User: The target is aminoglycoside 6-adenylyltransferase from Weeksellaceae.

Target sequence: MTQLQMINKTKSIAQQDENVSAVFMYGSFTKSEGDKYSDIEFYIFLKNKENFSSEKWVNQIHPVALYFTNEYGSEVAIFENMVRGEYHF

Starting minibinder: GVIEFEPVDDDAFFFFVKADDPKELGKALLEILAILAKKHGVEEVDISEISEDSDADEVFNLVRSALKKLAEENEDDFWSPLLEAFDELRA

Predicted starting complex, target first:
């Protein structure tokens, strides 16, 4: 999965999920033929946070190899293809 | 309805809001603006003014006012195109 495919998949899954009311994505641009952005952040706005599992939700996009919370409280996913994304719920 | 915006700047962002209720739409837009403002080093945007009694026009005017203030106080290329896009959506 490329970085662009991760972005498009996140948009698609979030648009189809009735529990998601809004999405905001922010990325710092890096001019490279591989990855277009150095960091990609998603803010996923939920209607109901009760019994919500962020890791399960992110696994819908692509299988996650590593999922952790960094020192700033952001949830970071490293997908099995080594693509990285930050998700805020 | 879904609203989607992608600016032409070097930084990439987009957002969409799935609210059919104008009040829910306005609340989501203000929260997104607060996040954007924080990332650009702007002090907090006041989002406490939306009440349960606000009608659609009041909510859109609050969102526009907040966005216009951001564009006026921050003269970089980020805020003015966003304000223009917002005005086009209301037309």

Reply: Every structure and binding effect discussed here is computed, and none is measured.

User: What happens when the binder takes D11P, F16L and K18E?

Reply: This candidate ranks worse than the starting design, which remains the incumbent. Originally, the binder's loop residue Asp11 hydrogen-bonds to target Tyr26, its second-strand Phe16 lies against target Ala14, Gln15 and Val23, and its loop residue Lys18 hydrogen-bonds to the target backbone at Ala14, Gln15, Asp17 and Val20. The candidate has no reliable placement. Glutamate cannot donate those bonds, but any of the swaps could be responsible.

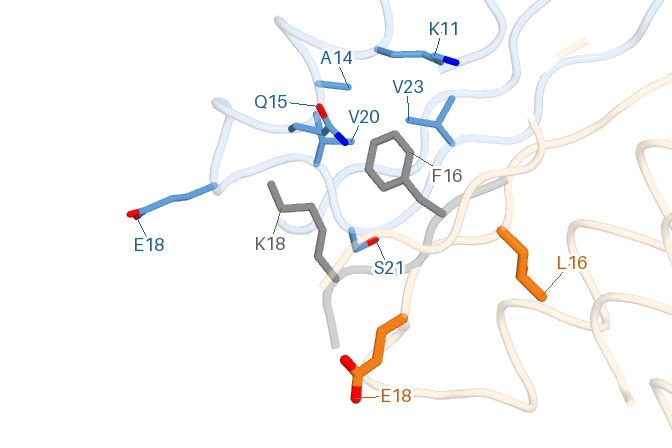
K18E and F16L near target Gln15, Val20 and Val23, with old side chains gray, new ones orange and target residues blue. Only one of the repeated predictions is pictured each time, with dashes for its possible hydrogen bonds; some don't hold up in repeat predictions, and the text doesn't count them.

User: What about I32K and I35R in the binder's first helix?

Reply: The pair is predicted to impair binding. Both isoleucines touch target Phe24, with Ile32 also reaching Phe45 and Ile35 reaching Tyr43. Afterward, the model cannot dock the binder with confidence, plausibly because charged side chains suit this aromatic patch poorly.

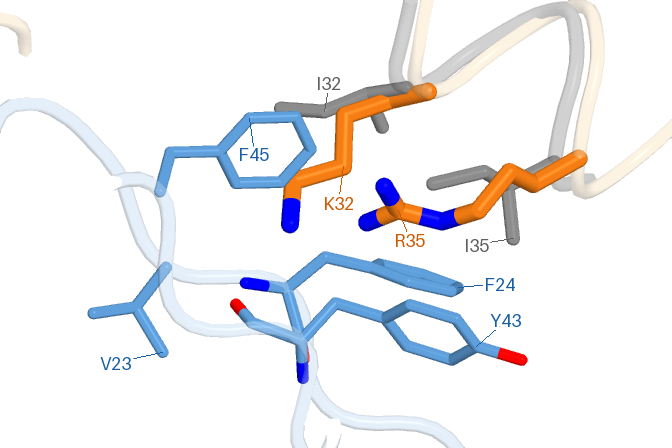
I32K and I35R laid onto the earlier pose, beside target Phe24, Tyr43 and Phe45.

User: And V2Q, in the first strand?

Reply: It ranks level with the incumbent and is not kept. Valine and glutamine both merely graze target Gln15, so this position seems peripheral.

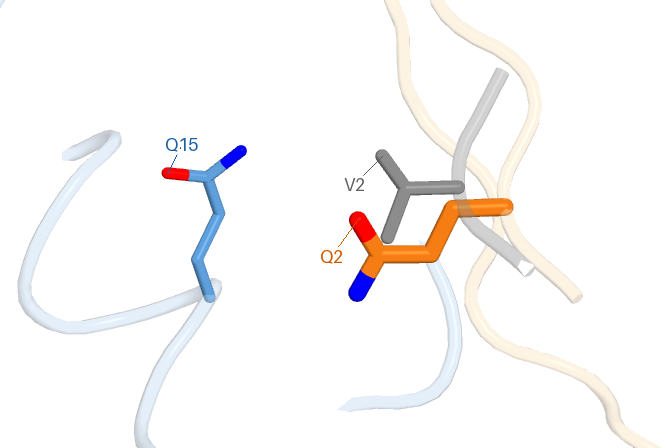
V2Q beside target Gln15.

User: How do F14Y and K18L fare?

Reply: They come out behind in the prediction. Binder Phe14, in the second strand, rests against target Lys11, Val23 and Met25, but the candidate's position is uncertain. Leucine cannot make Lys18's side-chain hydrogen bonds, and tyrosine's hydroxyl may fit badly; neither swap is isolated.

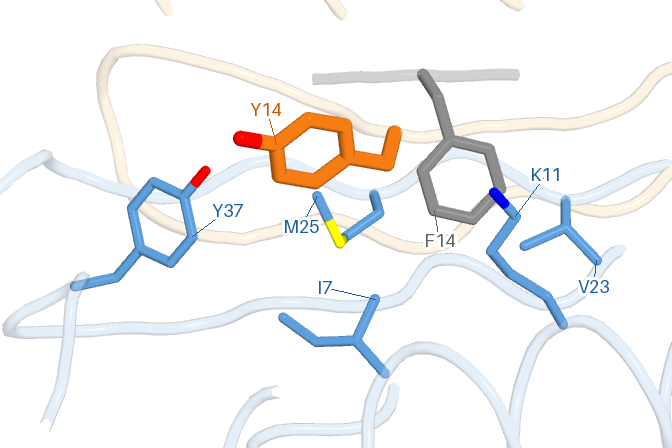
F14Y laid onto the earlier pose, near target Lys11, Val23 and Met25.

User: What do V17I and K18H do?

Reply: The ranking hardly moves, so the incumbent stays. In the second strand, isoleucine touches target Ala22 as valine does. Histidine keeps the backbone pairing with target Ser21 and a hydrogen bond to Val20's backbone, while giving up those to Ala14, Gln15 and Asp17. Lysine's full network therefore appears dispensable here.

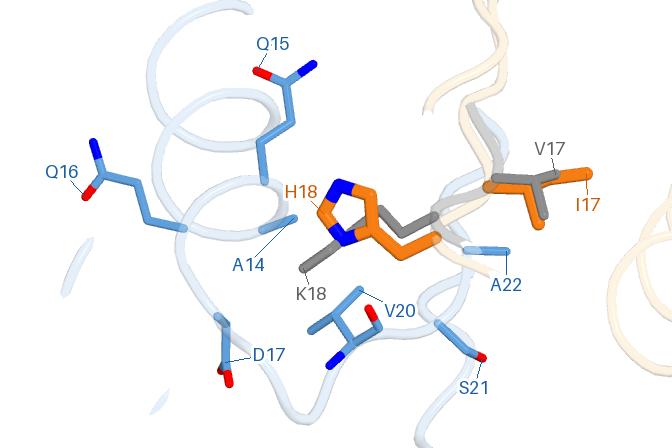
K18H and V17I near target Gln15, Val20, Ser21 and Ala22.

User: How about A28I, in the first helix?

Reply: It scores above the starting design and becomes the incumbent. Alanine scarcely reaches target Ala22, whereas isoleucine sits against it. The larger nonpolar side chain probably fills spare room over that small residue.

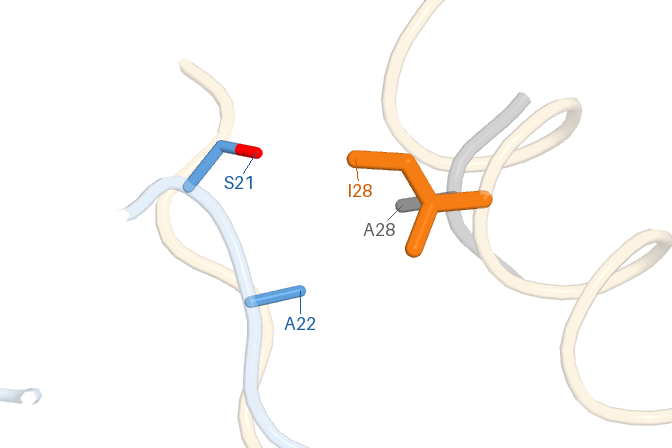
A28I beside target Ser21 and Ala22.

User: What follows from F14S with A19E?

Reply: Binding is predicted to improve, and both swaps carry forward. Serine loses phenylalanine's side-chain contacts but retains the backbone hydrogen bond to target Met25. Loop position 19, previously without a steady contact, now brushes target Ser21 and Lys47, while binder Glu4 loses its salt bridge to target Lys11. Attraction between Glu19 and Lys47 might help, but the contacts do not clearly explain the gain.

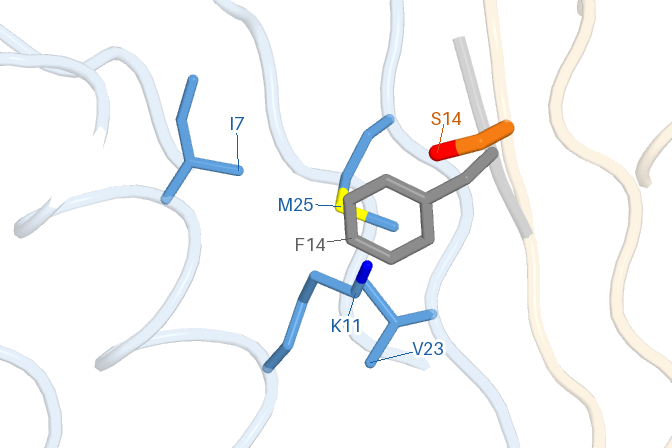
F14S near target Lys11, Val23 and Met25.

User: And F13V, in the second strand?

Reply: That candidate scores below the incumbent. Phenylalanine spans target Phe24 and Tyr26, but valine reaches only Tyr26. The lost aromatic contact may matter, despite new hydrogen bonds from binder Asp11 to target Tyr26 and binder Ser14 to target Lys11.

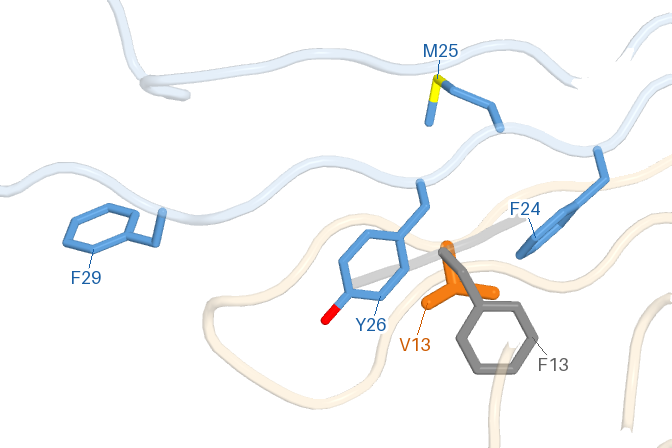
F13V beside target Phe24 and Tyr26.

User: What does I35L change?

Reply: The prediction is about even, and the swap is left out. Leucine covers target Phe24 and Tyr43 just as isoleucine does, suggesting that either nonpolar shape serves at this helix position.

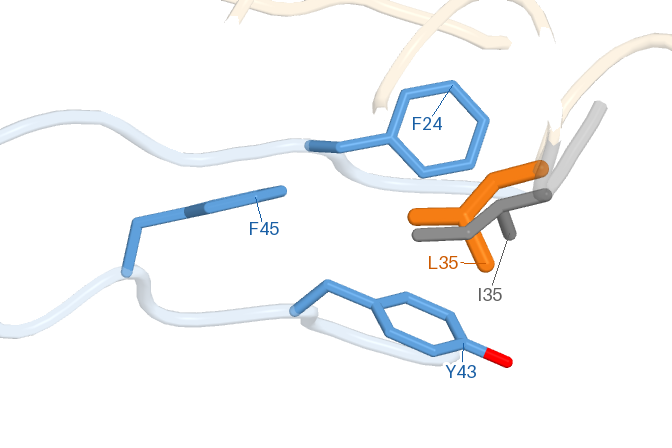
I35L near target Phe24, Tyr43 and Phe45.

User: Suppose the binder takes I3F, D11E and A12E.

Reply: By the model, it is more likely to bind, and this becomes the incumbent. Loop residue Asp11 only skims target Tyr26 and Gly27, whereas Glu11 lies against target Phe29 and pairs with its backbone. Position 12 gives up its own Phe29 contact but stays bonded to Gly27's backbone. Binder Glu19 also gains a backbone hydrogen bond with target Ser21, while first-strand position 3 has no steady contact either way. Longer backbone pairing may explain the gain, though no single swap can be credited.

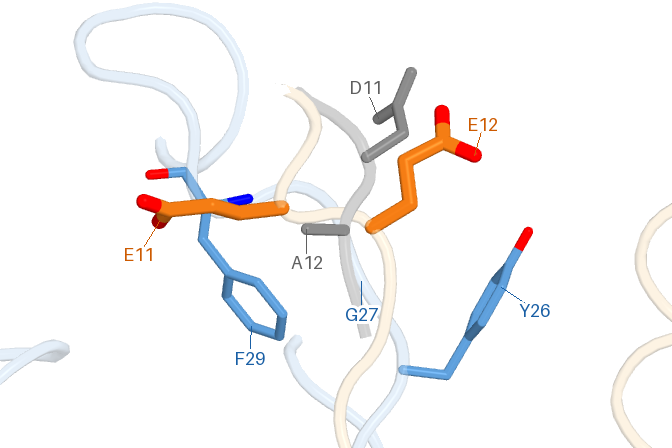
D11E and A12E near target Tyr26, Gly27 and Phe29, with the old binder laid onto the new pose.

User: What about E19L?

Reply: It ranks worse. Glutamate's backbone bond with target Ser21 disappears, leucine finds no lasting contact, and binder Glu11 stops resting against target Phe29. Since the lost bond involves backbone, glutamate presumably helps indirectly, perhaps by positioning the loop near target Lys47.

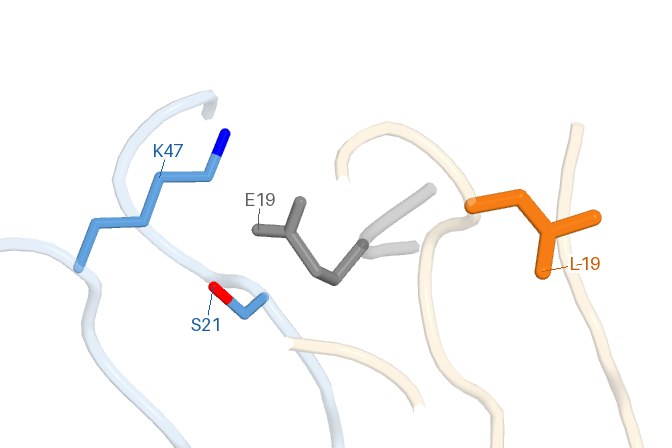
E19L near target Ser21 and Lys47.

User: And F60Y with V63I, in the second helix?

Reply: The pair comes out behind in the prediction. Neither position steadily touches the target before or after, yet binder Glu19 loses its bond to target Ser21. A shift within the binder's fold is possible, but the contacts leave the cause open.

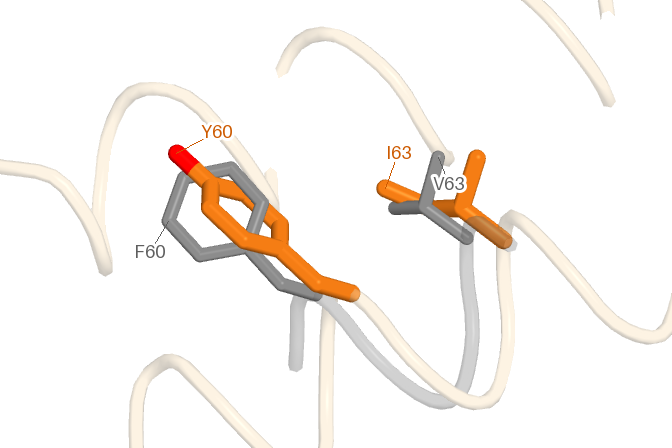
F60Y and V63I, with no target residue close enough to draw.

User: How do D9G and P22E do?

Reply: They score below the incumbent. Position 9, in a loop, and position 22, in the first helix, make no regular target contact in either form. Binder Phe16 gains a contact with target Ala14, but Glu19's backbone bond is lost again. Adding glycine and removing proline could loosen the binder, although that is conjecture.

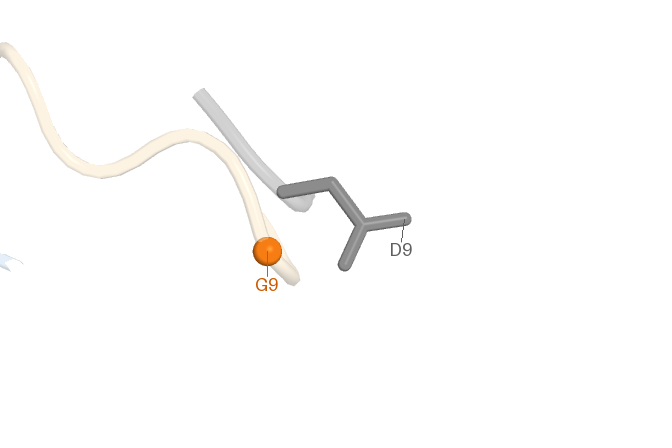
D9G, with no target residue close enough to draw.

User: What about E31R and L36F, both in the first helix?

Reply: The model makes this candidate less likely to bind. Arginine touches target Phe45 as glutamate does, and phenylalanine keeps leucine's contacts with target Phe24 and Tyr26. However, binder Ile28 loses contact with Phe45, and Glu19's backbone bond goes too. The extra bulk may displace the helix.

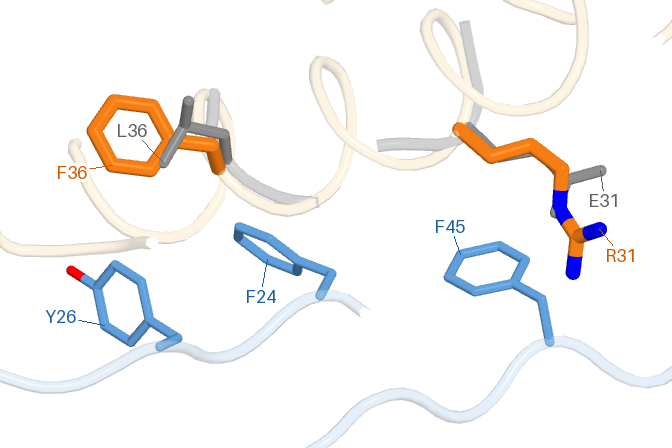
L36F and E31R beside target Phe24, Tyr26 and Phe45.

User: What happens with G1S, F13V and I47K together?

Reply: They rank about the same as the incumbent, which stays. At the binder's tip, Ser1 hydrogen-bonds to target Gln15, which glycine only grazes. Val13 again misses target Phe24, and the binder's loop position 47 remains without steady contact. The new bond or the earlier loop swaps may offset valine's cost, so Phe13 looks useful without being essential.

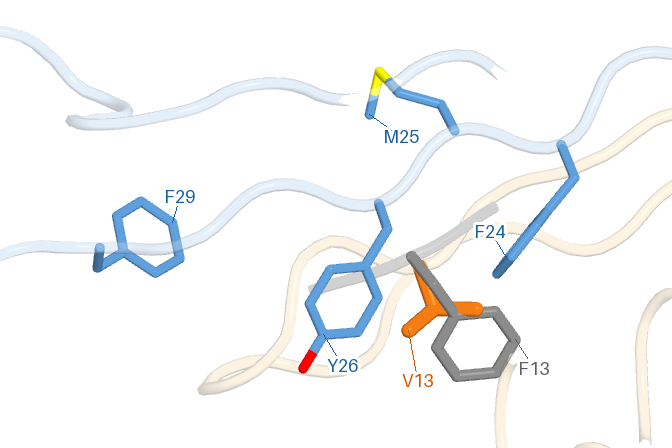
F13V near target Phe24, Tyr26 and Phe29.

User: And E12Y with K39L?

Reply: This candidate ranks far worse. Tyr12 keeps the backbone bond to target Gly27 and adds contacts with Gly27 and Phe29. In the first helix, Lys39 lies along target Tyr26 and Tyr43 and forms a salt bridge with Glu41; leucine touches Phe24 and Tyr26 instead, with no charge to offer. Binder Glu11, Glu19 and Ile28 also each lose a contact. The missing salt bridge is a plausible cause, but tyrosine could also disturb the loop.

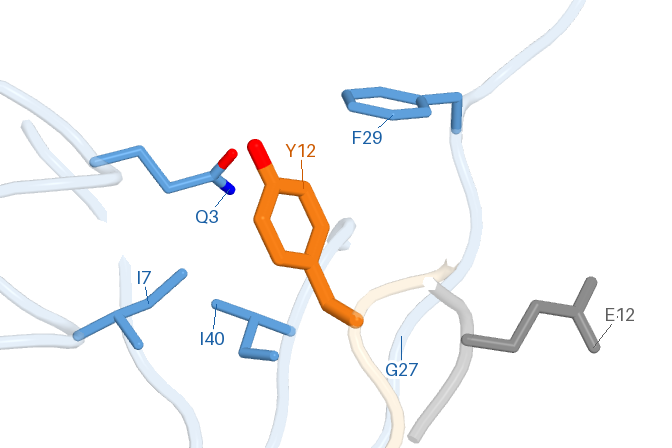
E12Y near target Gly27 and Phe29, with the old binder laid onto the new pose.

User: Which design is best overall?

Reply: The incumbent carrying I3F, D11E, A12E, F14S, A19E and A28I ranks far better than the start, with a confidently predicted interface.

Its sequence is: GVFEFEPVDDEEFSFFVKEDDPKELGKILLEILAILAKKHGVEEVDISEISEDSDADEVFNLVRSALKKLAEENEDDFWSPLLEAFDELRA

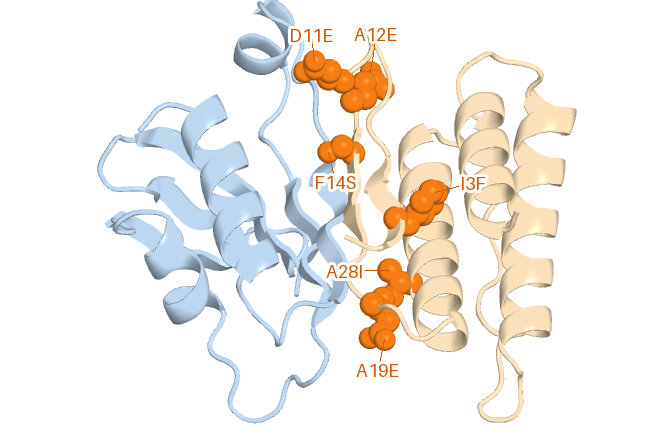
The final complex, with the target pale blue, the binder pale orange and side chains differing from the start as orange spheres.

User: What does this target want from a binder?

Reply: The predictions favor backbone pairing along the target's Ser21 to Phe29 stretch, through binder positions 11, 12, 14, 16, 18 and 19. Serine suffices at 14, glutamate is preferred to leucine at 19, and lysine or histidine serves at 18.

They also favor nonpolar cover for target Ala22, Phe24, Tyr26, Tyr43 and Phe45. The binder supplies it with Phe13, Phe15 and Val17 on the strand, and Ile28, Ile32, isoleucine or leucine at 35, and Leu36 on the helix. Along the margins, binder Lys39 and Glu6 form salt bridges with target Glu41 and Lys11, respectively.

Judging mostly from combined swaps, the model disfavors charges at 32 and 35, added bulk at 31 and 36, glutamate or leucine at 18, and tyrosine at 12 alongside loss of Lys39. Even swaps away from the interface deserve caution, since they can coincide with lost backbone pairing at target Ser21.